Interface edits in an antibody Fv designed against a DUF5615 protein

The target was a DUF5615 domain-containing protein from Nitrospira sp., with the sequence: MRARGIDAHNVYDLRQQGWSDAALLQSSAANGRVFVTHNIRDFMALHHTYLAQGRFHAGIVVTPMRPIGTLLTRLMTLHETTTVEEMSNTLRFL

The starting Fv, numbered sequentially along each chain, was: VH: QVQLQQSGAELARPGASVKLSCKATGYTSPEDIAQWVKQRPGQGMEWIGAISVNTGQTRYTQKFKGKATLTADKSSSTAFMQLRSLASEDSAVYYCARPDTDDDYFYWLYWGQGTTLTVSS VL: QAVVTQESALTTSPGETVTLTCRSSTGAVTTSNYPNWVQEKPDHLFTGLIGGTSNRAPGVPARFSGSLIGDKAALTITGAQTEDEAIYFCALSLGYTWVFGGGTKLTVL

The two are predicted to dock like this:
């Protein structure tokens, strides 16, 4: 099963409602969506917690702040070159 | 209120395959993760692996890669485990378990009744 | 290869306090191992009691408590009752896999 796209508006709205990083990751994981973040430290910790607990996520992509066009191009390339299975339960840097 | 119903006892010959099932009812956890455990007398319990019923993602302990295949049917909240190339050491009671993932603490909360597999020559 | 060790059997009496322990061959047990305690009653009736070291599952009597004592996870039953006679397993997350102890058979008189 291929990973679904990312809804940046939905993540923003949920953060405005006070959702924690853990709740955001749980939501993306439940929907089979790759989670994209700039927060390397917190999501590295969450990634290892998920592995230790035997939980699943569809993949975490850590990226620096980038112009939106550059980010979308790199995400599209990742989508085209990486299977759902290869992304599952991994943390990757873009 | 949460119930995990496992399939009935199996009697199999060496070299055969069996498919065990585990259906959850009353289970509403945000992450439906079915975990599988093997228990043999005198050898304790071994974690085989887990499957996300919602997404089909799997994880296996290295020992059970190639032996066990986990699948799931999301619409019925049912997890399946196929065991292939059966041998006498596969004779055991197999349990499924599900966590409460509303809370990060309870990974071994709900258990099925177990399925006894006997592999006889 | 990692081994989780529990007492094979313990005997107590109604009203007594008993502590079961859970040791890891890889080192001290910490909260990062997510100790879970599971009760097995006759006819393969398994239920979760304690998760994440000390968190009691809903409906589990207050006499059950989980903790870390020294290098081990511990399950304490304060004021044991006859219905507490069961086998108690601990499970630890070690090396991103779950490892179960051999179980402690608790006899209550």
């Amino acid at each position: 099963m291929r990973a679904r796209g990312i809804d940046a508006h939905n993540v923003y709205d949920l953060r405005q409602q006070g959702w924690s990083d853990a709740a955001l990751l749980q939501s993306s994981a439940a929907n089979g969506r790759v989670f994209v973040t700039h927060n390397i430290r917190d999501f590295m910790a969450l990634h290892h917690t998920y592995l230790a607990q035997g939980r699943f996520h569809a993949g975490i992509v850590v990226t620096p702040m980038r112009p939106i066009g550059t980010l979308l191009t790199r995400l599209m390339t990742l989508h085209e070159t990486t299977t759902v299975e290869e992304m599952s339960n991994t943390l990757r840097f873009l | 209120q949460v119930q995990l119903q496992q399939s009935g006892a199996e009697l199999a010959r060496p070299g055969a395959s069996v498919k065990l099932s585990c259906k959850a009812t009353g289970y509403t956890s945000p992450e439906d993760i079915a975990q599988w455990v093997k228990q043999r007398p005198g050898q304790g319990m071994e974690w085989i692996g887990a499957i996300s019923v919602n997404t089909g993602q799997t994880r296996y302990t290295q020992k059970f890669k190639g032996k066990a295949t986990l699948t799931a049917d999301k619409s019925s909240s049912t997890a399946f485990m196929q065991l292939r190339s059966l041998a006498s050491e596969d004779s055991a009671v197999y349990y499924c378990a599900r966590p409460d993932t509303d809370d990060d603490y309870f990974y071994w909360l709900y258990w099925g009744q177990g399925t006894t597999l006997t592999v006889s020559s | 290869q990692a081994v989780v060790t529990q007492e094979s059997a313990l005997t107590t009496s109604p009203g007594e306090t008993v502590t079961l322990t859970c040791r890891s061959s890889t080192g001290a047990v910490t909260t990062s191992n997510y100790p879970n305690w599971v009760q097995e009653k006759p006819d393969h009736l398994f239920t979760g009691l304690i998760g994440g070291t000390s968190n009691r599952a809903p409906g589990v009597p207050a006499r059950f408590s989980g903790s870390l004592i020294g290098d081990k996870a511990a399950l304490t039953i304060t004021g044991a009752q006859t219905e507490d006679e069961a086998i108690y397993f601990c499970a630890l997350s070690l090396g991103y896999t779950w490892v179960f102890g051999g179980g402690t058979k608790l006899t209550v008189l």

All structures and outcomes described here were model predictions, not experimental results.

The first step combined heavy-chain Q57L and T101Y with light-chain Y96D. Q57 had touched target F56 and hydrogen-bonded to S88 and the H57 backbone, the T101 backbone had bonded to target Q26, and Y96 had bonded to target H48 while covering L51 and A52. Predicted association deteriorated, so the starting design remained the reference, the best design so far. The variant could not be placed reliably, leaving the cause unresolved.

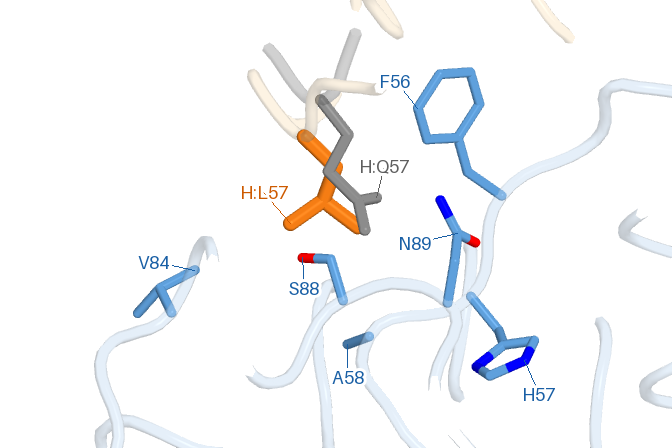
Heavy-chain Q57L near target F56, H57 and S88, with the old side chain gray, the new one orange and target residues blue. These views use one predicted model apiece and draw its polar contacts as dashes; the text follows the consensus of the predictions, so the two can differ.

Heavy-chain R59Q replaced an arginine that lay against target G54 and F56 and hydrogen-bonded to the L51 and R55 backbones. The modelled binder held the target far less firmly. No dependable pose emerged, but glutamine plausibly lacked arginine's reach along this surface.

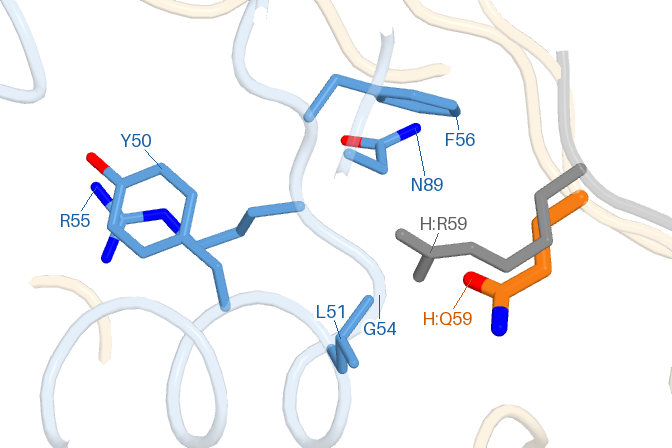
Heavy-chain R59Q, laid onto the earlier pose, near target L51, R55 and F56.

Light-chain Y34M exchanged a ring resting on target A52 and Q53 for a flexible side chain. It was a predicted downgrade to binding. The new contacts were uncertain, although a rigid ring may have covered this helix end better.

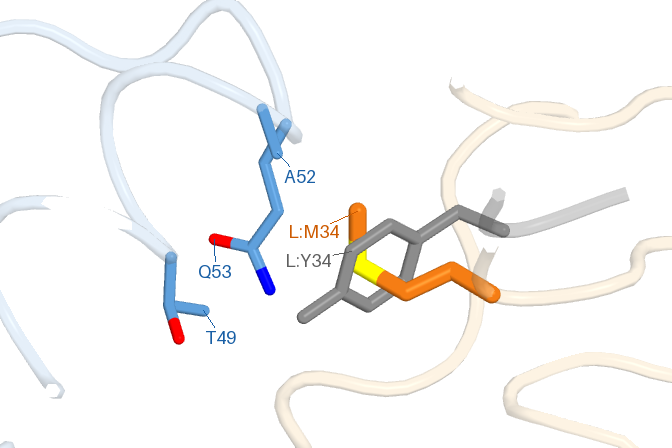
Light-chain Y34M beside target T49, A52 and Q53.

The next step joined heavy-chain T101V, at the backbone bond to target Q26, with light-chain Y34F, over target A52 and Q53, and G95N, which had no lasting contact. The binder ended up with better predicted binding and became the reference. V101 only grazed target Q26 and R55, N95 stayed clear, and F34 added target T49 to its packing. Keeping the ring without its hydroxyl may have helped, but no edit was isolated.

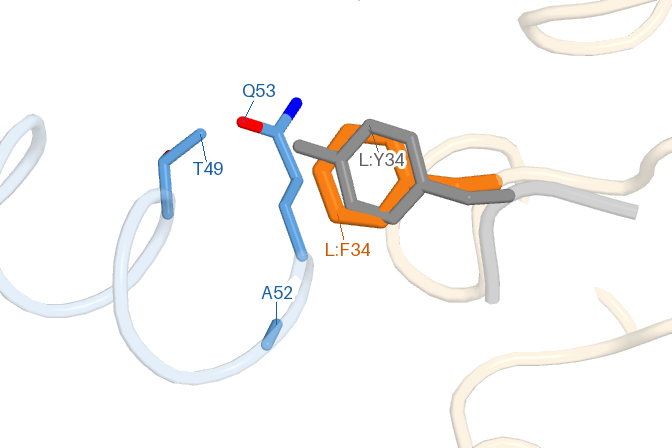
Light-chain Y34F beside target T49, A52 and Q53.

Heavy-chain Q57Y put a ring in place of the glutamine touching target F56, H57 and S88. This variant was a far weaker predicted binder than the reference. Its placement was unreliable; tyrosine perhaps fitted poorly where a slender amide had made hydrogen bonds.

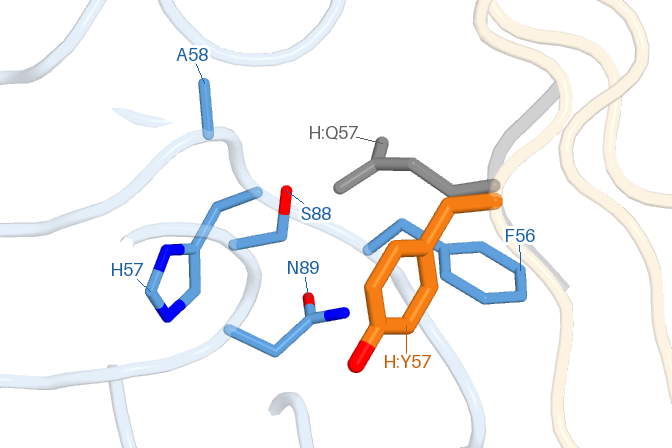
Heavy-chain Q57Y, laid onto the earlier pose, near target F56, H57 and S88.

Heavy-chain T55Y was paired with light-chain W98H. T55 had brushed target A29 and A30, while W98 had packed against target Q53 and bonded to its backbone. The computed verdict was strongly detrimental. Y55 gained bonds to the target A30 and G32 backbones, but H98 only skimmed target A52 to G54, and heavy-chain E31 lost its packing against target Q26. Losing the tryptophan's hold may have outweighed the gains.

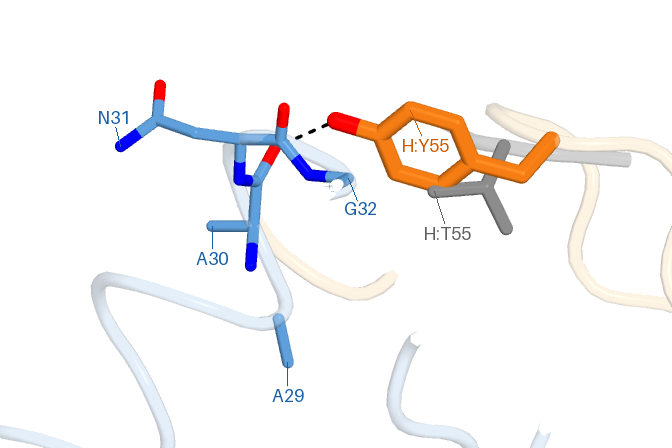
Heavy-chain T55Y alongside target A29 to G32.

Light-chain F34S and Y96N removed two rings, one over target T49, A52 and Q53, the other at H48, L51 and A52. Predicted association deteriorated sharply. No trustworthy pose was obtained, but two small polar residues probably covered the helix poorly.

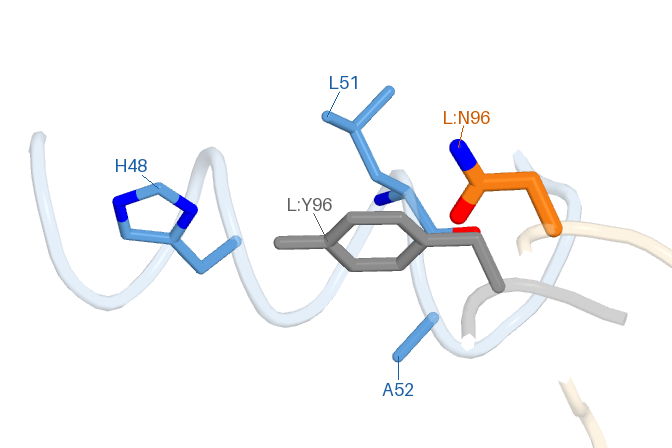
Light-chain Y96N near target H48, L51 and A52.

Heavy-chain L109A shortened a CDR-H3 residue with no persistent target contact. The modelled binder held the target more firmly, and the edit was carried forward. A109 also stayed clear, but heavy-chain F106 now packed against target Q53 and R55, while heavy-chain Y107 let go of Q53. The benefit therefore seemed indirect, through a rearranged loop.

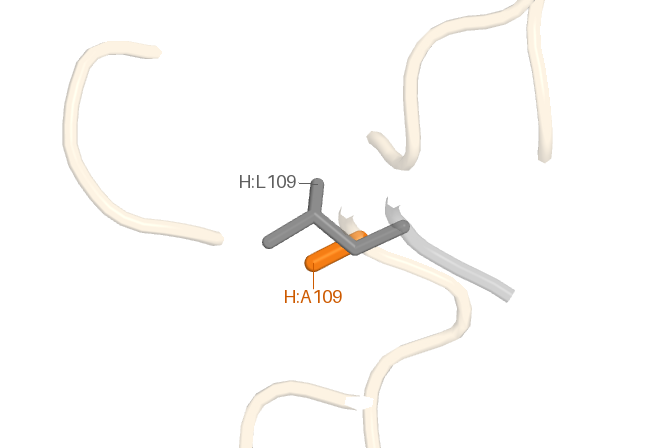
Heavy-chain L109A, with no target residue close enough to draw.

Heavy-chain Q57L and R59Y changed two neighbours of target F56, the first bonded to target H57 and S88, the second to the L51 backbone. Together they were a large predicted downgrade. The pose was unresolved, although leucine's side chain cannot hydrogen-bond and tyrosine lacks arginine's flexibility and charge.

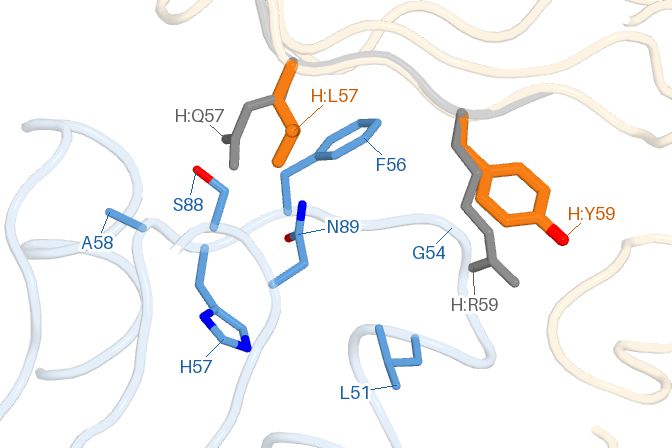
Heavy-chain Q57L and R59Y, laid onto the earlier pose, around target L51, F56 and H57.

Heavy-chain S52N, T55Q and F106H altered, respectively, packing against target F56, glancing contact with A29 and A30, and packing against Q53 and R55. Predicted binding ended up worse. N52 retained F56 and Q55 bonded to the target A30 backbone, but H106 disengaged and heavy-chain Y107 returned to Q53. This may have undone the favourable loop arrangement.

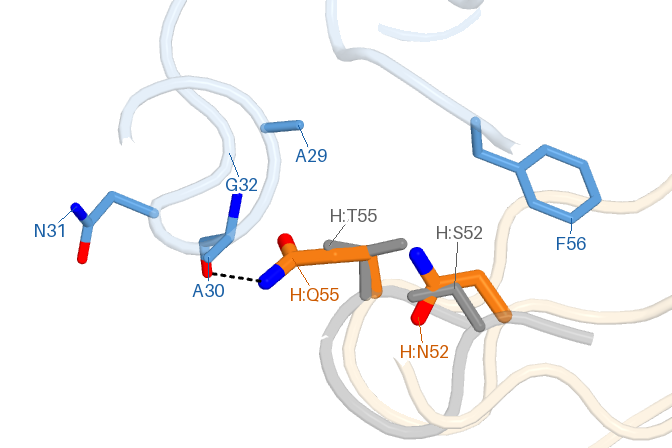
Heavy-chain T55Q and S52N near target A30 and F56.

The following step made heavy-chain I33W, at a contact with target R55 and F56, and S52T, also at F56, plus light-chain Y96S, at target H48, L51 and A52. The variant was a much weaker predicted binder than the reference. W33 and T52 kept their partners, W33 adding target G54, but S96 made only faint contact and heavy-chain Q57 lost its bond to target H57. Crowding around F56 was one possible cause.

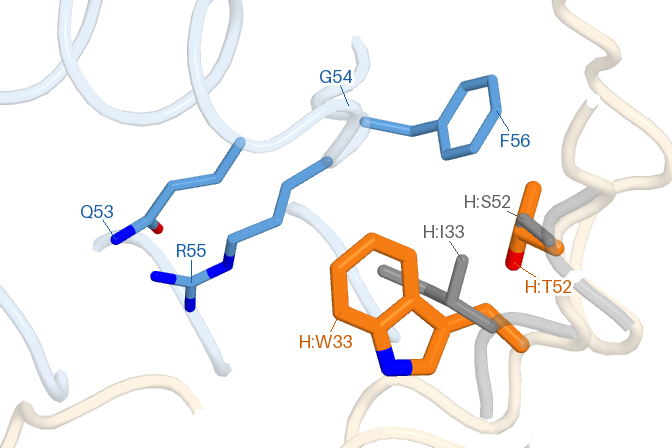
Heavy-chain I33W and S52T beside target Q53 to F56.

Heavy-chain Y107W enlarged a residue that no longer touched the target consistently. The computed effect was detrimental. W107 packed against target Q53, G54 and R55, and heavy-chain Y105 reached R55, but heavy-chain P30, V101 and F106 lost their packing against target Q26, R55 and Q53, respectively. The larger ring apparently displaced more useful contacts than it supplied.

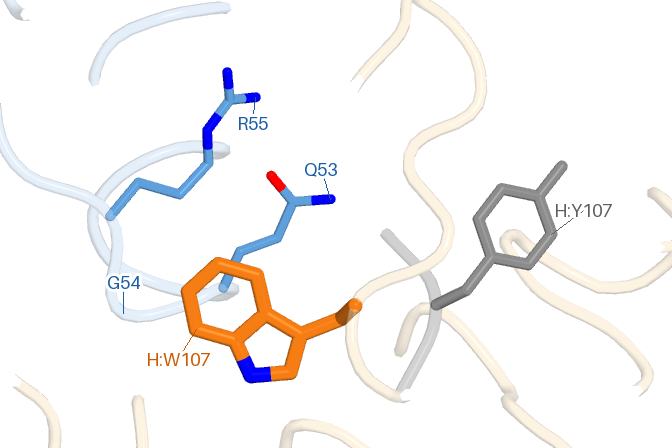
Heavy-chain Y107W beside target Q53, G54 and R55.

Heavy-chain I33L, at target R55 and F56, accompanied light-chain Y96N, at target H48, L51 and A52. Predicted association seemed to hold, and the reference was unchanged. Both residues kept their packing, although the H48 bond disappeared and heavy-chain Q57 traded its bonds to target H57 and S88 for one to N89. This tolerance of Y96N suggested that light-chain F34S had been the costlier edit in the earlier pairing.

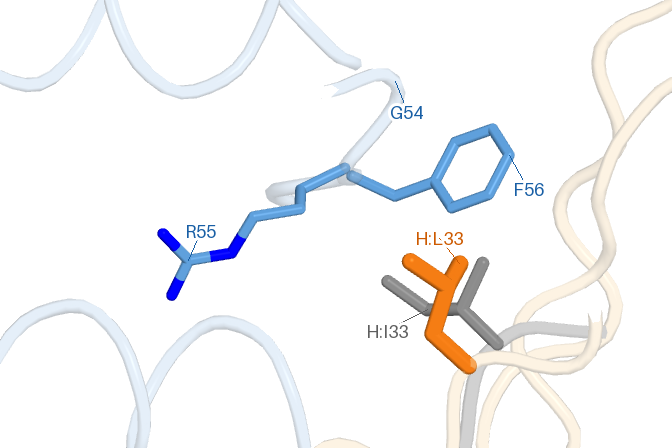
Heavy-chain I33L beside target G54, R55 and F56.

Heavy-chain F106Y and light-chain Y96H varied the rings at target Q53 and R55 and at H48, L51 and A52. The binder came out worse in predicted binding. Y106 kept both partners, whereas H96 retained only L51. Reduced helix contact or a poorly accommodated hydroxyl could have been responsible.

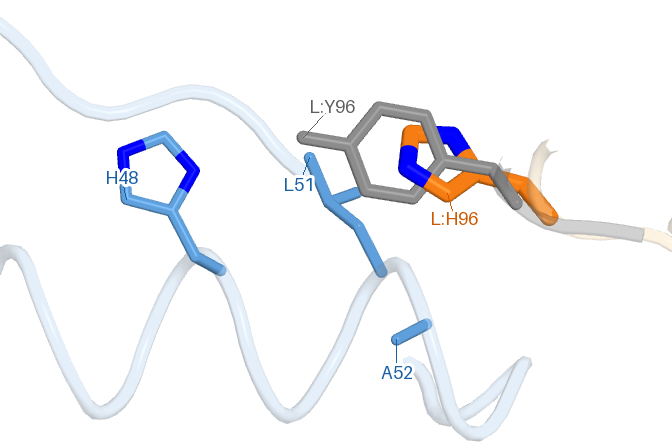
Light-chain Y96H near target H48, L51 and A52.

Heavy-chain T55M changed the residue brushing target A29 and A30, and light-chain S93K replaced a serine that touched target A52 and bonded to its backbone. The variant was predicted to be a far weaker binder than the reference. It had no reliable pose; a long, charged lysine may not have fitted the serine's place.

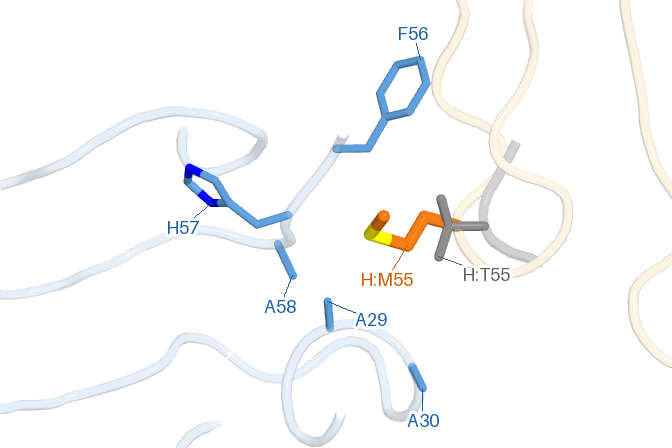
Heavy-chain T55M near target A29, A30 and F56.

Heavy-chain S52T and D104E each added a carbon, where serine had touched target F56 and the aspartate's backbone had bonded to target Q53. The computed verdict was unfavourable. T52 scarcely reached F56 and E104 had no stable contact, suggesting that even conservative edits could disturb the local fit.

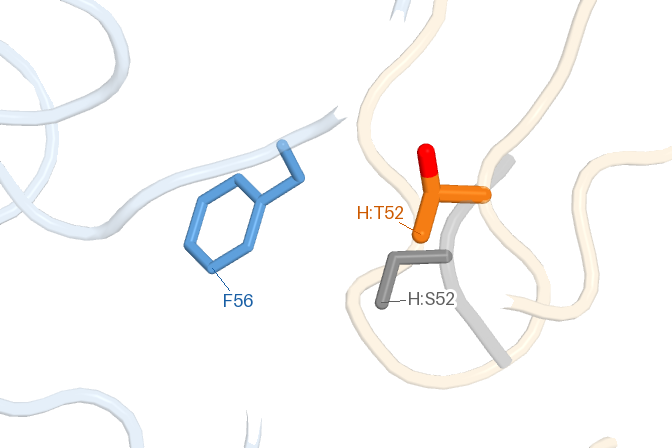
Heavy-chain S52T beside target F56.

Light-chain Y96G and T97N removed the ring at target H48, L51 and A52 and altered its non-contacting neighbour. Predicted association improved, and both edits were kept. G96 formed a backbone-to-backbone hydrogen bond with target L51, while N97 stayed clear. The heavy-chain D102 and Y105 backbones gained bonds to target Q53, although heavy-chain Q57 and R59 lost bonds to target S88 and L51, and F106 left target R55. Glycine may have permitted a closer backbone approach, but its effect was not separated from that of T97N.

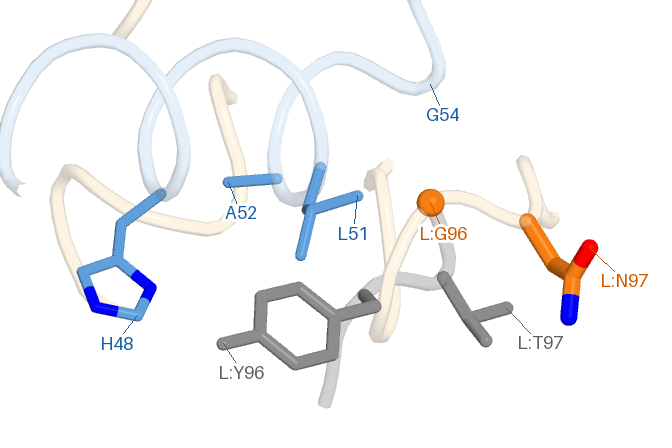
Light-chain Y96G and T97N near target H48, L51, A52 and G54.

This design was the best overall, with far better predicted binding than the start and a confidently modelled interface. It carried heavy-chain T101V and L109A and light-chain Y34F, G95N, Y96G and T97N: VH: QVQLQQSGAELARPGASVKLSCKATGYTSPEDIAQWVKQRPGQGMEWIGAISVNTGQTRYTQKFKGKATLTADKSSSTAFMQLRSLASEDSAVYYCARPDVDDDYFYWAYWGQGTTLTVSS VL: QAVVTQESALTTSPGETVTLTCRSSTGAVTTSNFPNWVQEKPDHLFTGLIGGTSNRAPGVPARFSGSLIGDKAALTITGAQTEDEAIYFCALSLNGNWVFGGGTKLTVL

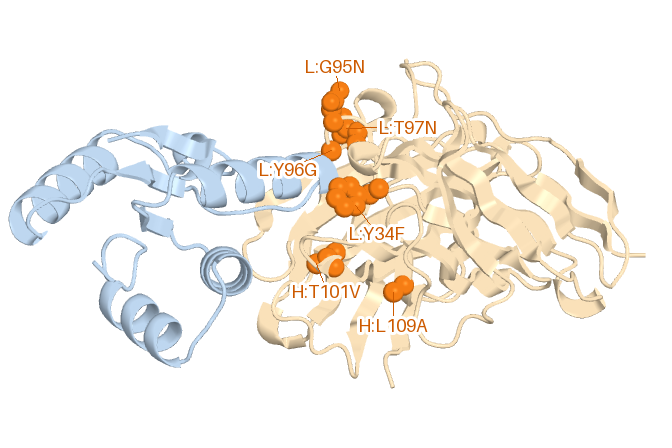
The final complex, with the target pale blue, the binder pale orange and side chains differing from the start as orange spheres.

Taken together, the predictions favoured a binder that enclosed target F56 and hydrogen-bonded to the exposed backbone nearby. Around F56, this meant a medium aliphatic residue at heavy-chain 33, small residues at 50 and 52, and the long polar Q57 and R59. Heavy-chain E31 supplied a salt bridge to target R55 and a bond to Q26, with heavy-chain V101 also packing against R55. Target A52 and Q53 were best served by phenylalanines at light-chain 34 and heavy-chain 106, hydrogen bonds from light-chain S93 and W98, and the CDR-H3 backbone. Small residues suited heavy-chain 109 and, alongside N97, light-chain 96. The predictions argued against replacing heavy-chain Q57 or R59, removing the ring at light-chain 34 or enlarging heavy-chain Y107. On the weaker evidence of combined edits, they also disfavoured added bulk around target F56 and the loss of light-chain S93 or W98.